# Nanobody variants against a YlmC/YmxH sporulation protein

The target is a sporulation protein of the YlmC/YmxH family, from Proteinivoraceae.

Target sequence: MRISDLRNKEILNFNEGLLIGQFDDLEIDLEKGLIKSLIISGKRGFLGFFHDEPDIIIPWNKIIKIGHDVIIVDLSPNNEKDFKFEGEK

Starting nanobody, numbered sequentially along the chain: EVQVVESGGGLVQPGGSLRLSCAASGFTYTNTLTDIAWYRQAPGNQHERVAIIYALGITYYPDSVKGRFTISRDNAKNTGYLQMNSLKSEDTAVYYCARIVVDLDDGRLYTYWGQGTQVTVSS

A model of the two together, with the target as the first chain:
């Protein structure tokens, strides 16, 4: 899978049930050659003239599932382990 | 087969109120998240989203309707509602319900639209 394929997916924050957009930047661990985080750069509304918002940083270990159309993440600080959804088959 | 049906439209005087309903049936998926949105379209205009309620209850409204419209949902009845108060002639449009469904098993996203219900605000 190419990173461009991943960028085309919407990101769903499961904790709030919100579609929060697509990532446009990465944080990389150069020592290990791994992706640390997906980043949604701070964005204003659809007009482009509003003030910048803070970046949304999505650590790789907060990704629950990379699905066909969405990347499901949980941006809750109290996660202990990998999550499983109720009713996972 | 999934069906989404709006109801509750009609003719109302300026300053009046209407409550729209968005009933859904035919869903067979378990393990999904569903958002409910209302859009409107007046003749010659583009669609405008006037309310959304996310699966966990967070709501958003554009400034044109904020404070006047309230979206809600009853998950046991598979129904969303739009309470429209202090209606103005500018609110005259066909109102459409959309249900945005994420399948949590495969991460597919589906959008289902109703046929629309007419709201007319006229003296």
């Amino acid at each position: 899978m190419r990173i461009s394929d991943l960028r085309n997916k919407e990101i769903l924050n499961f904790n709030e049930g919100l579609l929060i957009g697509q990532f446009d930047d990465l944080e990389i661990d150069l020592e290990k050659g791994l992706i640390k985080s997906l980043i949604i750069s701070g964005k204003r509304g659809f007009l482009g003239f509003f003030h910048d918002e803070p970046d949304i940083i999505i650590p790789w270990n907060k990704i629950i599932k990379i699905g066909h159309d969405v990347i499901i993440v949980d941006l809750s600080p109290n996660n202990e382990k990998d999550f499983k959804f109720e009713g996972e088959k | 087969e999934v069906q989404v049906v709006e109801s509750g439209g009609g003719l109302v005087q300026p300053g009046g109120s209407l409550r729209l309903s968005c009933a859904a049936s035919g869903f067979t998926y378990t393990n999904t998240l569903t958002d409910i949105a209302w859009y409107r379209q007046a003749p010659g205009n583009q669609h405008e989203r006037v309310a959304i309620i996310y699966a966990l209850g967070i709501t958003y409204y554009p400034d044109s309707v904020k404070g006047r419209f309230t979206i809600s949902r009853d998950n046991a009845k598979n129904t969303g509602y739009l309470q429209m108060n202090s209606l103005k002639s500018e609110d005259t449009a066909v109102y459409y319900c959309a249900r945005i469904v994420v399948d949590l098993d495969d991460g597919r996203l589906y959008t289902y639209w109703g046929q629309g219900t007419q709201v007319t605000v006229s003296s």

All structures and binding effects described here are computed rather than measured, so however plausible, they remain predictions.

## 1. L104->W/R108->G

With L104->W/R108->G in the binder's CDR3, computed binding goes down sharply. In the starting design, L104 lies against target F14 and R108 against target H68. The mutant cannot be placed reliably, so its contacts are unknown. Tryptophan may be too bulky, or glycine may loosen the loop, but the effects cannot be separated. The starting design remains the template, the best design so far and the base for the next.

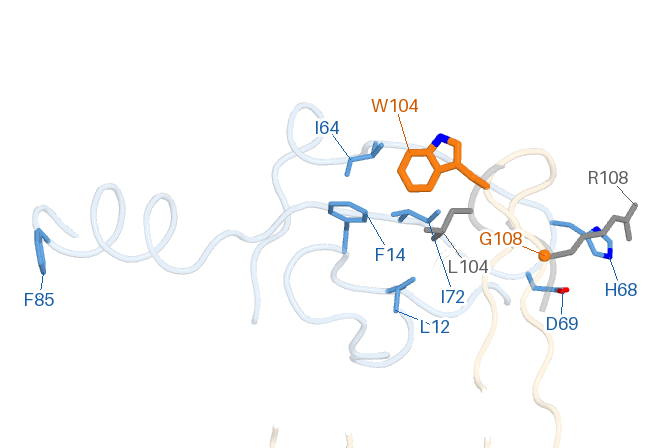
L104->W/R108->G near target L12, F14, H68 and D69, with old side chains in gray, new ones in orange and target residues in blue. Each close-up shows one of several predicted models, with close polar atoms joined by dashes; the text follows the consensus of the predictions, so the two can differ.

## 2. D106->R/L109->Y

The CDR3 pair D106->R/L109->Y comes out behind in the prediction. In the template, D106 forms a backbone hydrogen bond with target H68, while L109 touches target L19, D69 and V70. No dependable model of the mutant complex emerges, and either the charge reversal or the larger ring could be responsible.

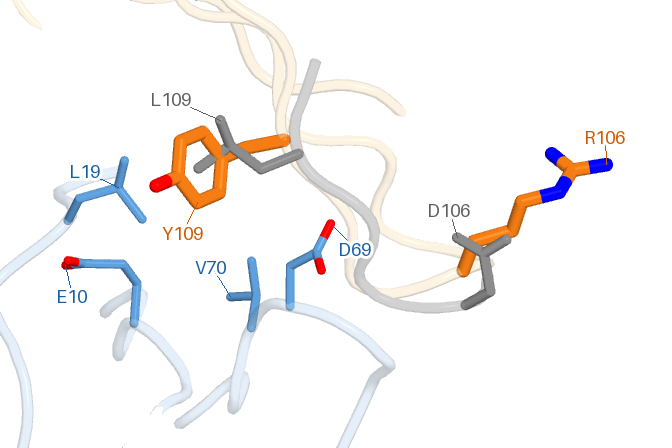
D106->R/L109->Y with target E10, L19, D69 and V70.

## 3. R108->L

R108->L, also in CDR3, is predicted to diminish binding. Arginine rests against target H68, but where leucine would sit is uncertain. A long, positive side chain may suit this polar target loop, which includes the acidic D69, better than a hydrophobic one does. The template keeps R108.

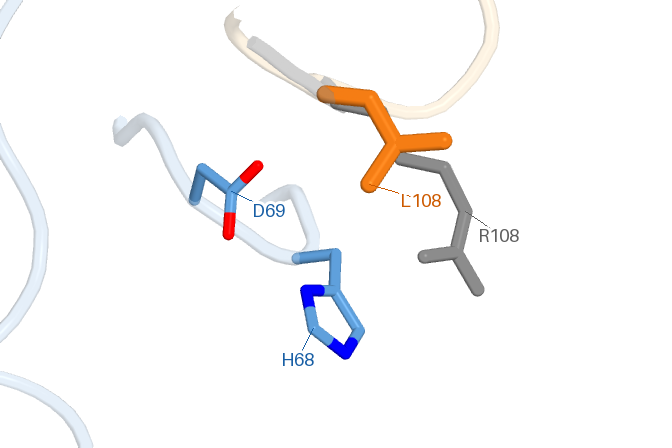
R108->L with target H68 and D69.

## 4. G107->A

G107->A in CDR3 leaves computed binding about the same. Alanine preserves glycine's backbone hydrogen bonds with target D69 and V70 and adds contacts with target K65, G67, V70 and I72. However, binder D106 loses its backbone bond with target H68, which may offset the added packing. The template is unchanged.

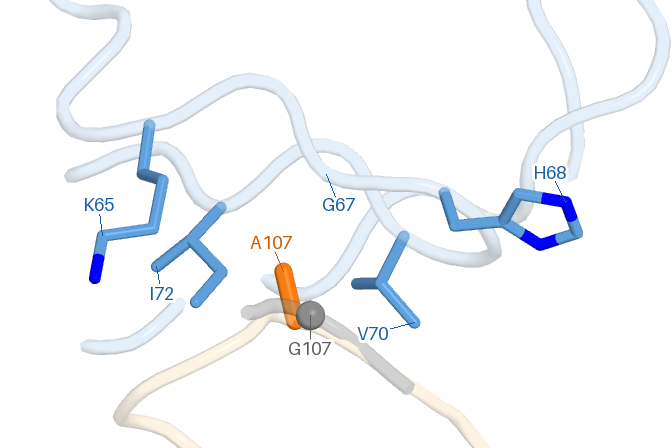
G107->A with target K65, G67, H68, V70 and I72.

## 5. D35->S

D35->S in CDR1 is predicted to boost binding greatly, and this design becomes the template. Both aspartate and serine only graze target G17, so the contacts do not explain the gain. One possibility is that a small, neutral side chain avoids the cost of partly burying a charge that has no partner.

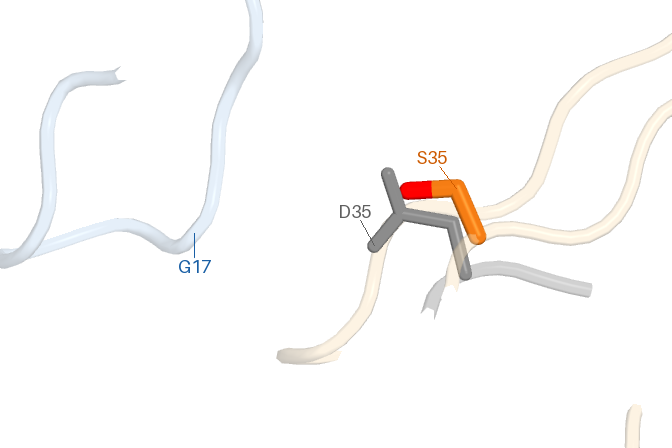
D35->S with target G17.

## 6. S35->N/V102->I

Combining CDR1 and CDR3 mutations, S35->N/V102->I falls behind the new template in the prediction. N35 brushes target L19 as well as G17, and I102 adds target L19 to valine's contacts with L12 and V70. Meanwhile, binder L56 loses touch with target G17, and binder L104 loses a backbone hydrogen bond to target K65. The larger side chains may crowd the interface, though neither is tested alone.

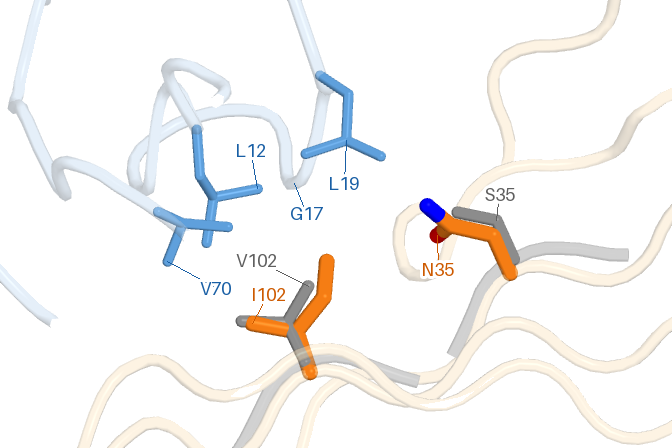
S35->N/V102->I with target L12, G17, L19 and V70.

## 7. Y60->R/G107->A

For Y60->R/G107->A, computed binding goes up, and both mutations enter the template. In CDR2, Y60 only skims target L18, and R60 has no lasting contact. In CDR3, A107 keeps glycine's backbone bonds and settles against target K65, V70 and I72.

Elsewhere, binder L33 gains contact with target F14, binder I100 replaces L109 against target L19, and binder D106 loses its backbone bond with target H68. Since G107->A alone is neutral on an earlier template, the gain may involve R60, or the way these mutations combine with S35.

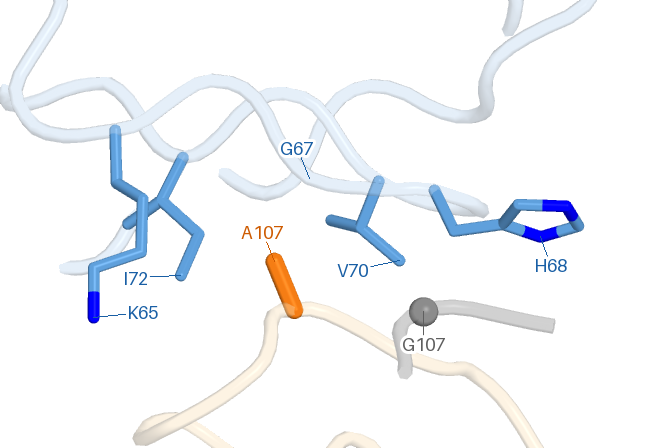
G107->A with target K65, G67, H68, V70 and I72.

## 8. L109->K

The CDR3 mutation L109->K is predicted to diminish binding. Leucine lies against target E10 and V70. Lysine trades that packing for a salt bridge with E10, keeping the backbone hydrogen bond to target D69. Binder L33, I58 and I100 also lose their contacts with target F14, L18 and L19, respectively. The salt bridge apparently cannot repay the lost hydrophobic packing, and L109 stays.

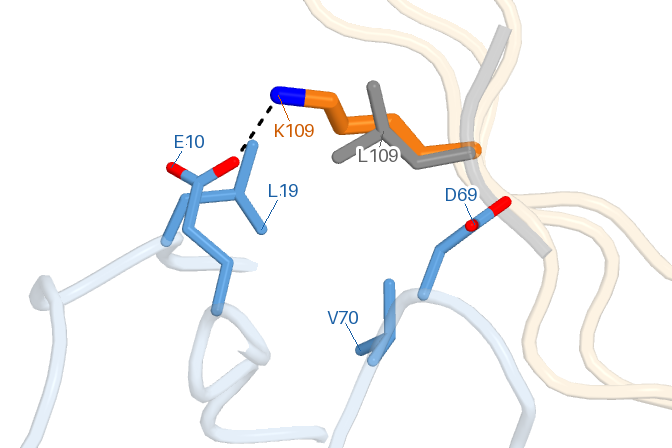
L109->K with target E10, L19, D69 and V70.

## 9. L104->N

L104->N in CDR3 comes out far behind in the prediction. Asparagine retains the backbone hydrogen bond to target K65 but gives up leucine's contact with target F14. Because this is a single mutation, it suggests that a hydrophobic partner for that aromatic ring matters a great deal, and that a polar amide is a poor substitute.

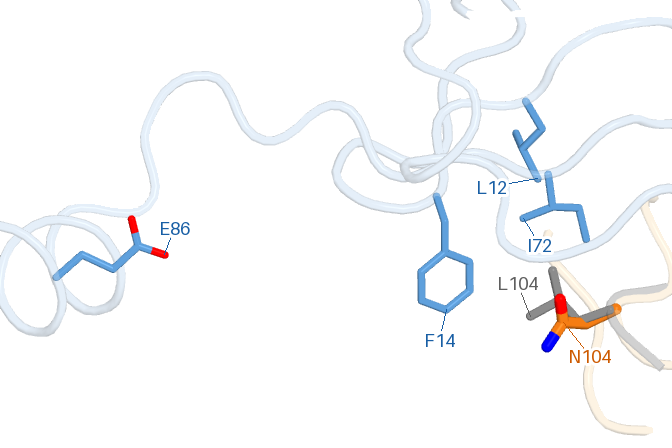
L104->N with target L12, F14, I72 and E86.

## 10. Y54->E/V102->I

With Y54->E/V102->I, computed binding goes down steeply. In CDR2, Y54 spans target L18 and L19, whereas glutamate reaches only L18. In CDR3, I102 keeps target L12 but exchanges V70 for L19. Binder L33 also loses target F14, and binder I58 loses target E16 and L18. Replacing an aromatic ring with a charge beside leucines is plausibly costly, but V102->I may share the blame. Neither is kept.

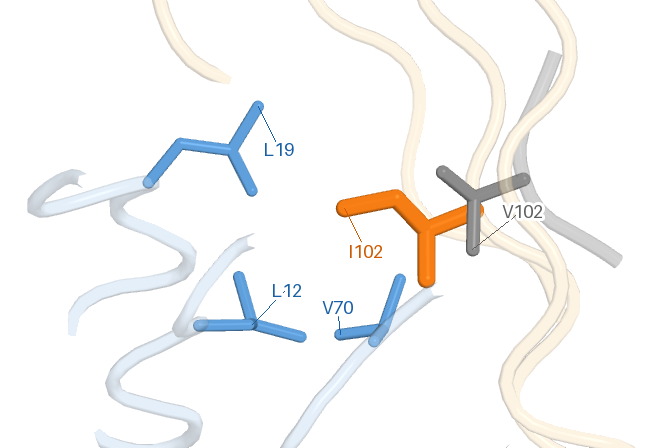
V102->I with target L12, L19 and V70.

## 11. I58->S

I58->S in CDR2 puts the design behind the template in the prediction. Isoleucine leans on target E16 and L18, while serine makes only a glancing contact with L18. Serine is probably too short and polar to cover this patch.

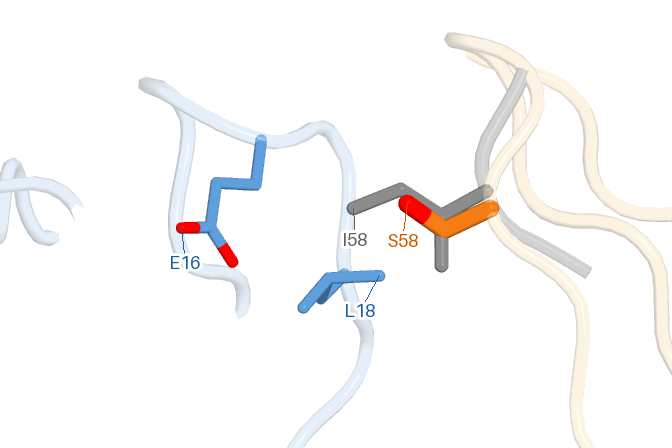
I58->S with target E16 and L18.

## 12. L109->D

L109->D in CDR3 is predicted to diminish binding severely. The template's leucine contacts target E10 and V70, and its backbone bonds to target D69. The mutant has no reliable modelled placement, but aspartate would likely sacrifice packing and bring a negative charge near acidic E10 and D69. That could explain why it fares worse than lysine.

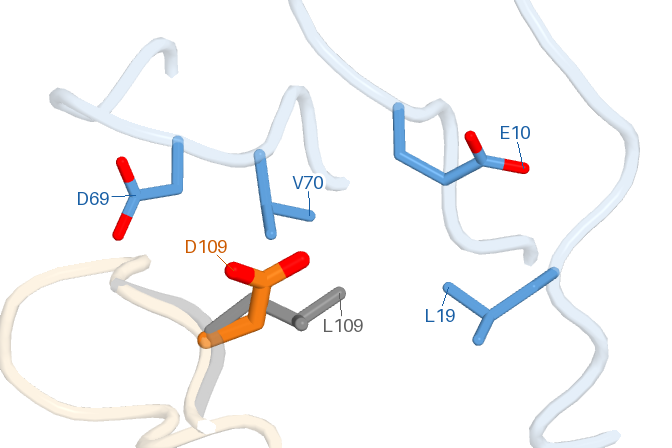
L109->D with target E10, L19, D69 and V70.

## 13. N31->L

After N31->L in CDR1, computed binding goes down. Neither residue holds a stable contact with the target, although binder I100 loses its contact with target L19. Direct contacts at the mutated position do not explain the result, which may reflect a change in loop shape. N31 stays.

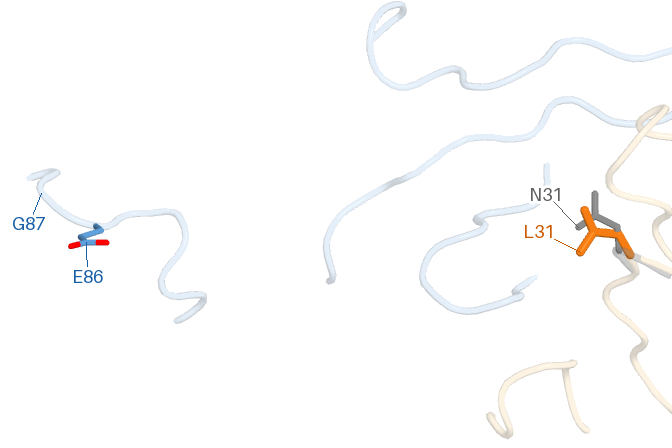
N31->L with target E86 and G87.

## 14. L56->F

L56->F in CDR2 comes out roughly level with the template in the prediction. Phenylalanine keeps leucine's contacts with target E16 and G17 and extends to N15, while binder I58 loses target E16. The larger ring seems to redistribute contact without net benefit, and it is not carried forward.

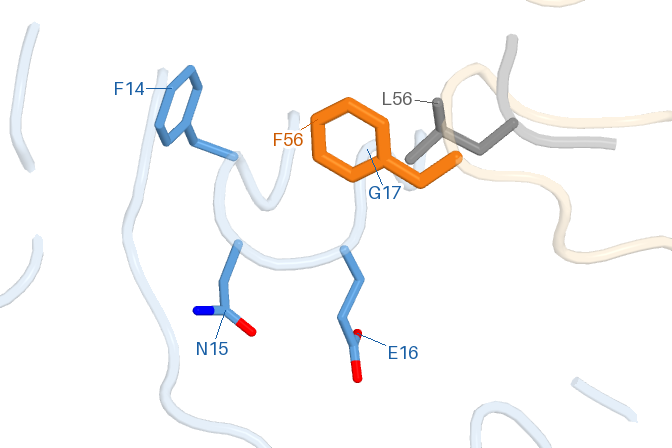
L56->F with target F14, N15, E16 and G17.

## 15. L33->Y

The CDR1 mutation L33->Y comes out ahead in the prediction and joins the template. Tyrosine preserves leucine's contacts with target L12 and F14, reaches target G17, and forms a hydrogen bond to the backbone of F14. Its chemistry appears well matched here, with a ring to cover hydrophobic side chains and a hydroxyl to satisfy a polar backbone group.

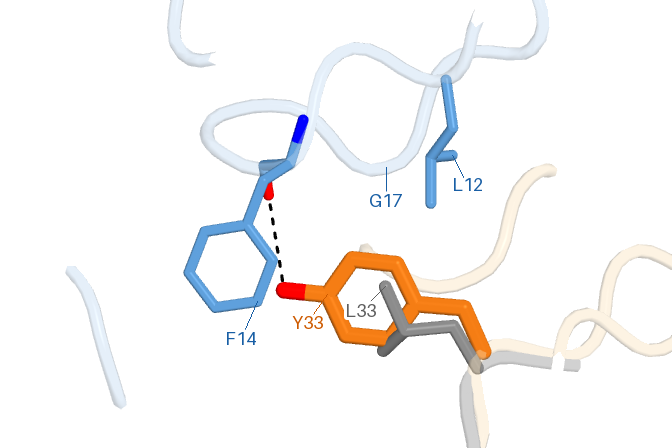
L33->Y with target L12, F14 and G17.

## 16. A107->K

A107->K in CDR3 is predicted to diminish binding, so the template keeps alanine. Lysine adds target G67 to alanine's contacts with K65, V70 and I72, but the backbone pairing shifts from target D69 and V70 to H68 and D69. Binder R108 gains a hydrogen bond to target H68, while binder D105 loses its backbone bond to target K65. A long, positive side chain beside K65 may push the loop out of its preferred alignment.

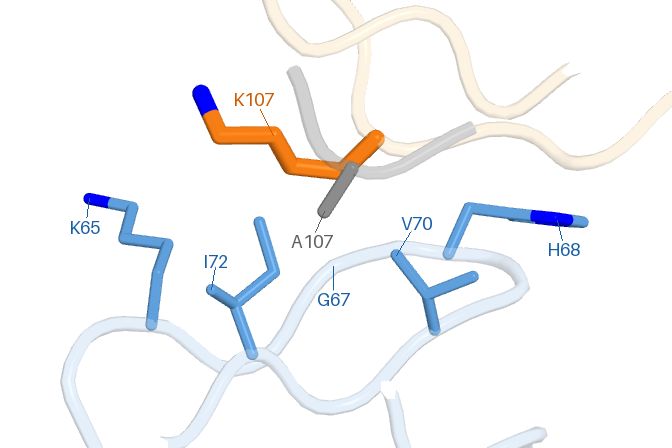
A107->K with target K65, G67, H68, V70 and I72.

## The best design and what the target favors

Design 15 is the best overall and comes out far ahead of the start in the prediction. It carries L33->Y/D35->S/Y60->R/G107->A, and its interface is modelled with confidence.

Final sequence: EVQVVESGGGLVQPGGSLRLSCAASGFTYTNTYTSIAWYRQAPGNQHERVAIIYALGITRYPDSVKGRFTISRDNAKNTGYLQMNSLKSEDTAVYYCARIVVDLDDARLYTYWGQGTQVTVSS

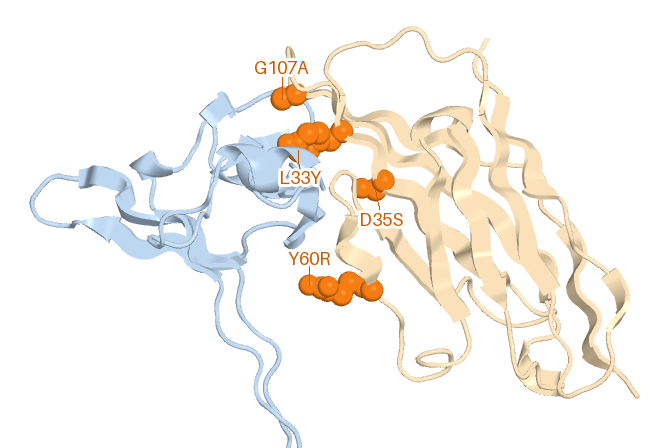
The whole final complex, with the target in pale blue, the binder in pale orange and side chains that differ from the start as orange spheres.

The predictions favor a binder that covers the target's hydrophobic L12, F14, L18, L19 and V70. Binder Y33 and L104 meet target F14, with tyrosine adding a hydrogen bond. In CDR2, aromatic Y54 and hydrophobic L56 and I58 cover the target from E16 to L19, and phenylalanine does about as well at 56. Binder I100, V102 and L109 complete the aliphatic surface.

CDR3 also uses its backbone to bond with target K65, D69 and V70. Here the predictions favor a small residue at binder position 107, alanine or glycine, and arginine over leucine at 108. At the edge of the interface, they strongly favor small, neutral serine over aspartate at 35. R60 is supported only in combination with A107.

The predictions argue against polar replacements at binder positions 58 and 104, either charge at 109, lysine at 107 and leucine at 31. Glutamate at 54, isoleucine at 102 and tryptophan at 104 are suspect, though tested only alongside other mutations. Added contacts alone do not ensure better computed binding, so each should be weighed against the packing and backbone bonds lost elsewhere.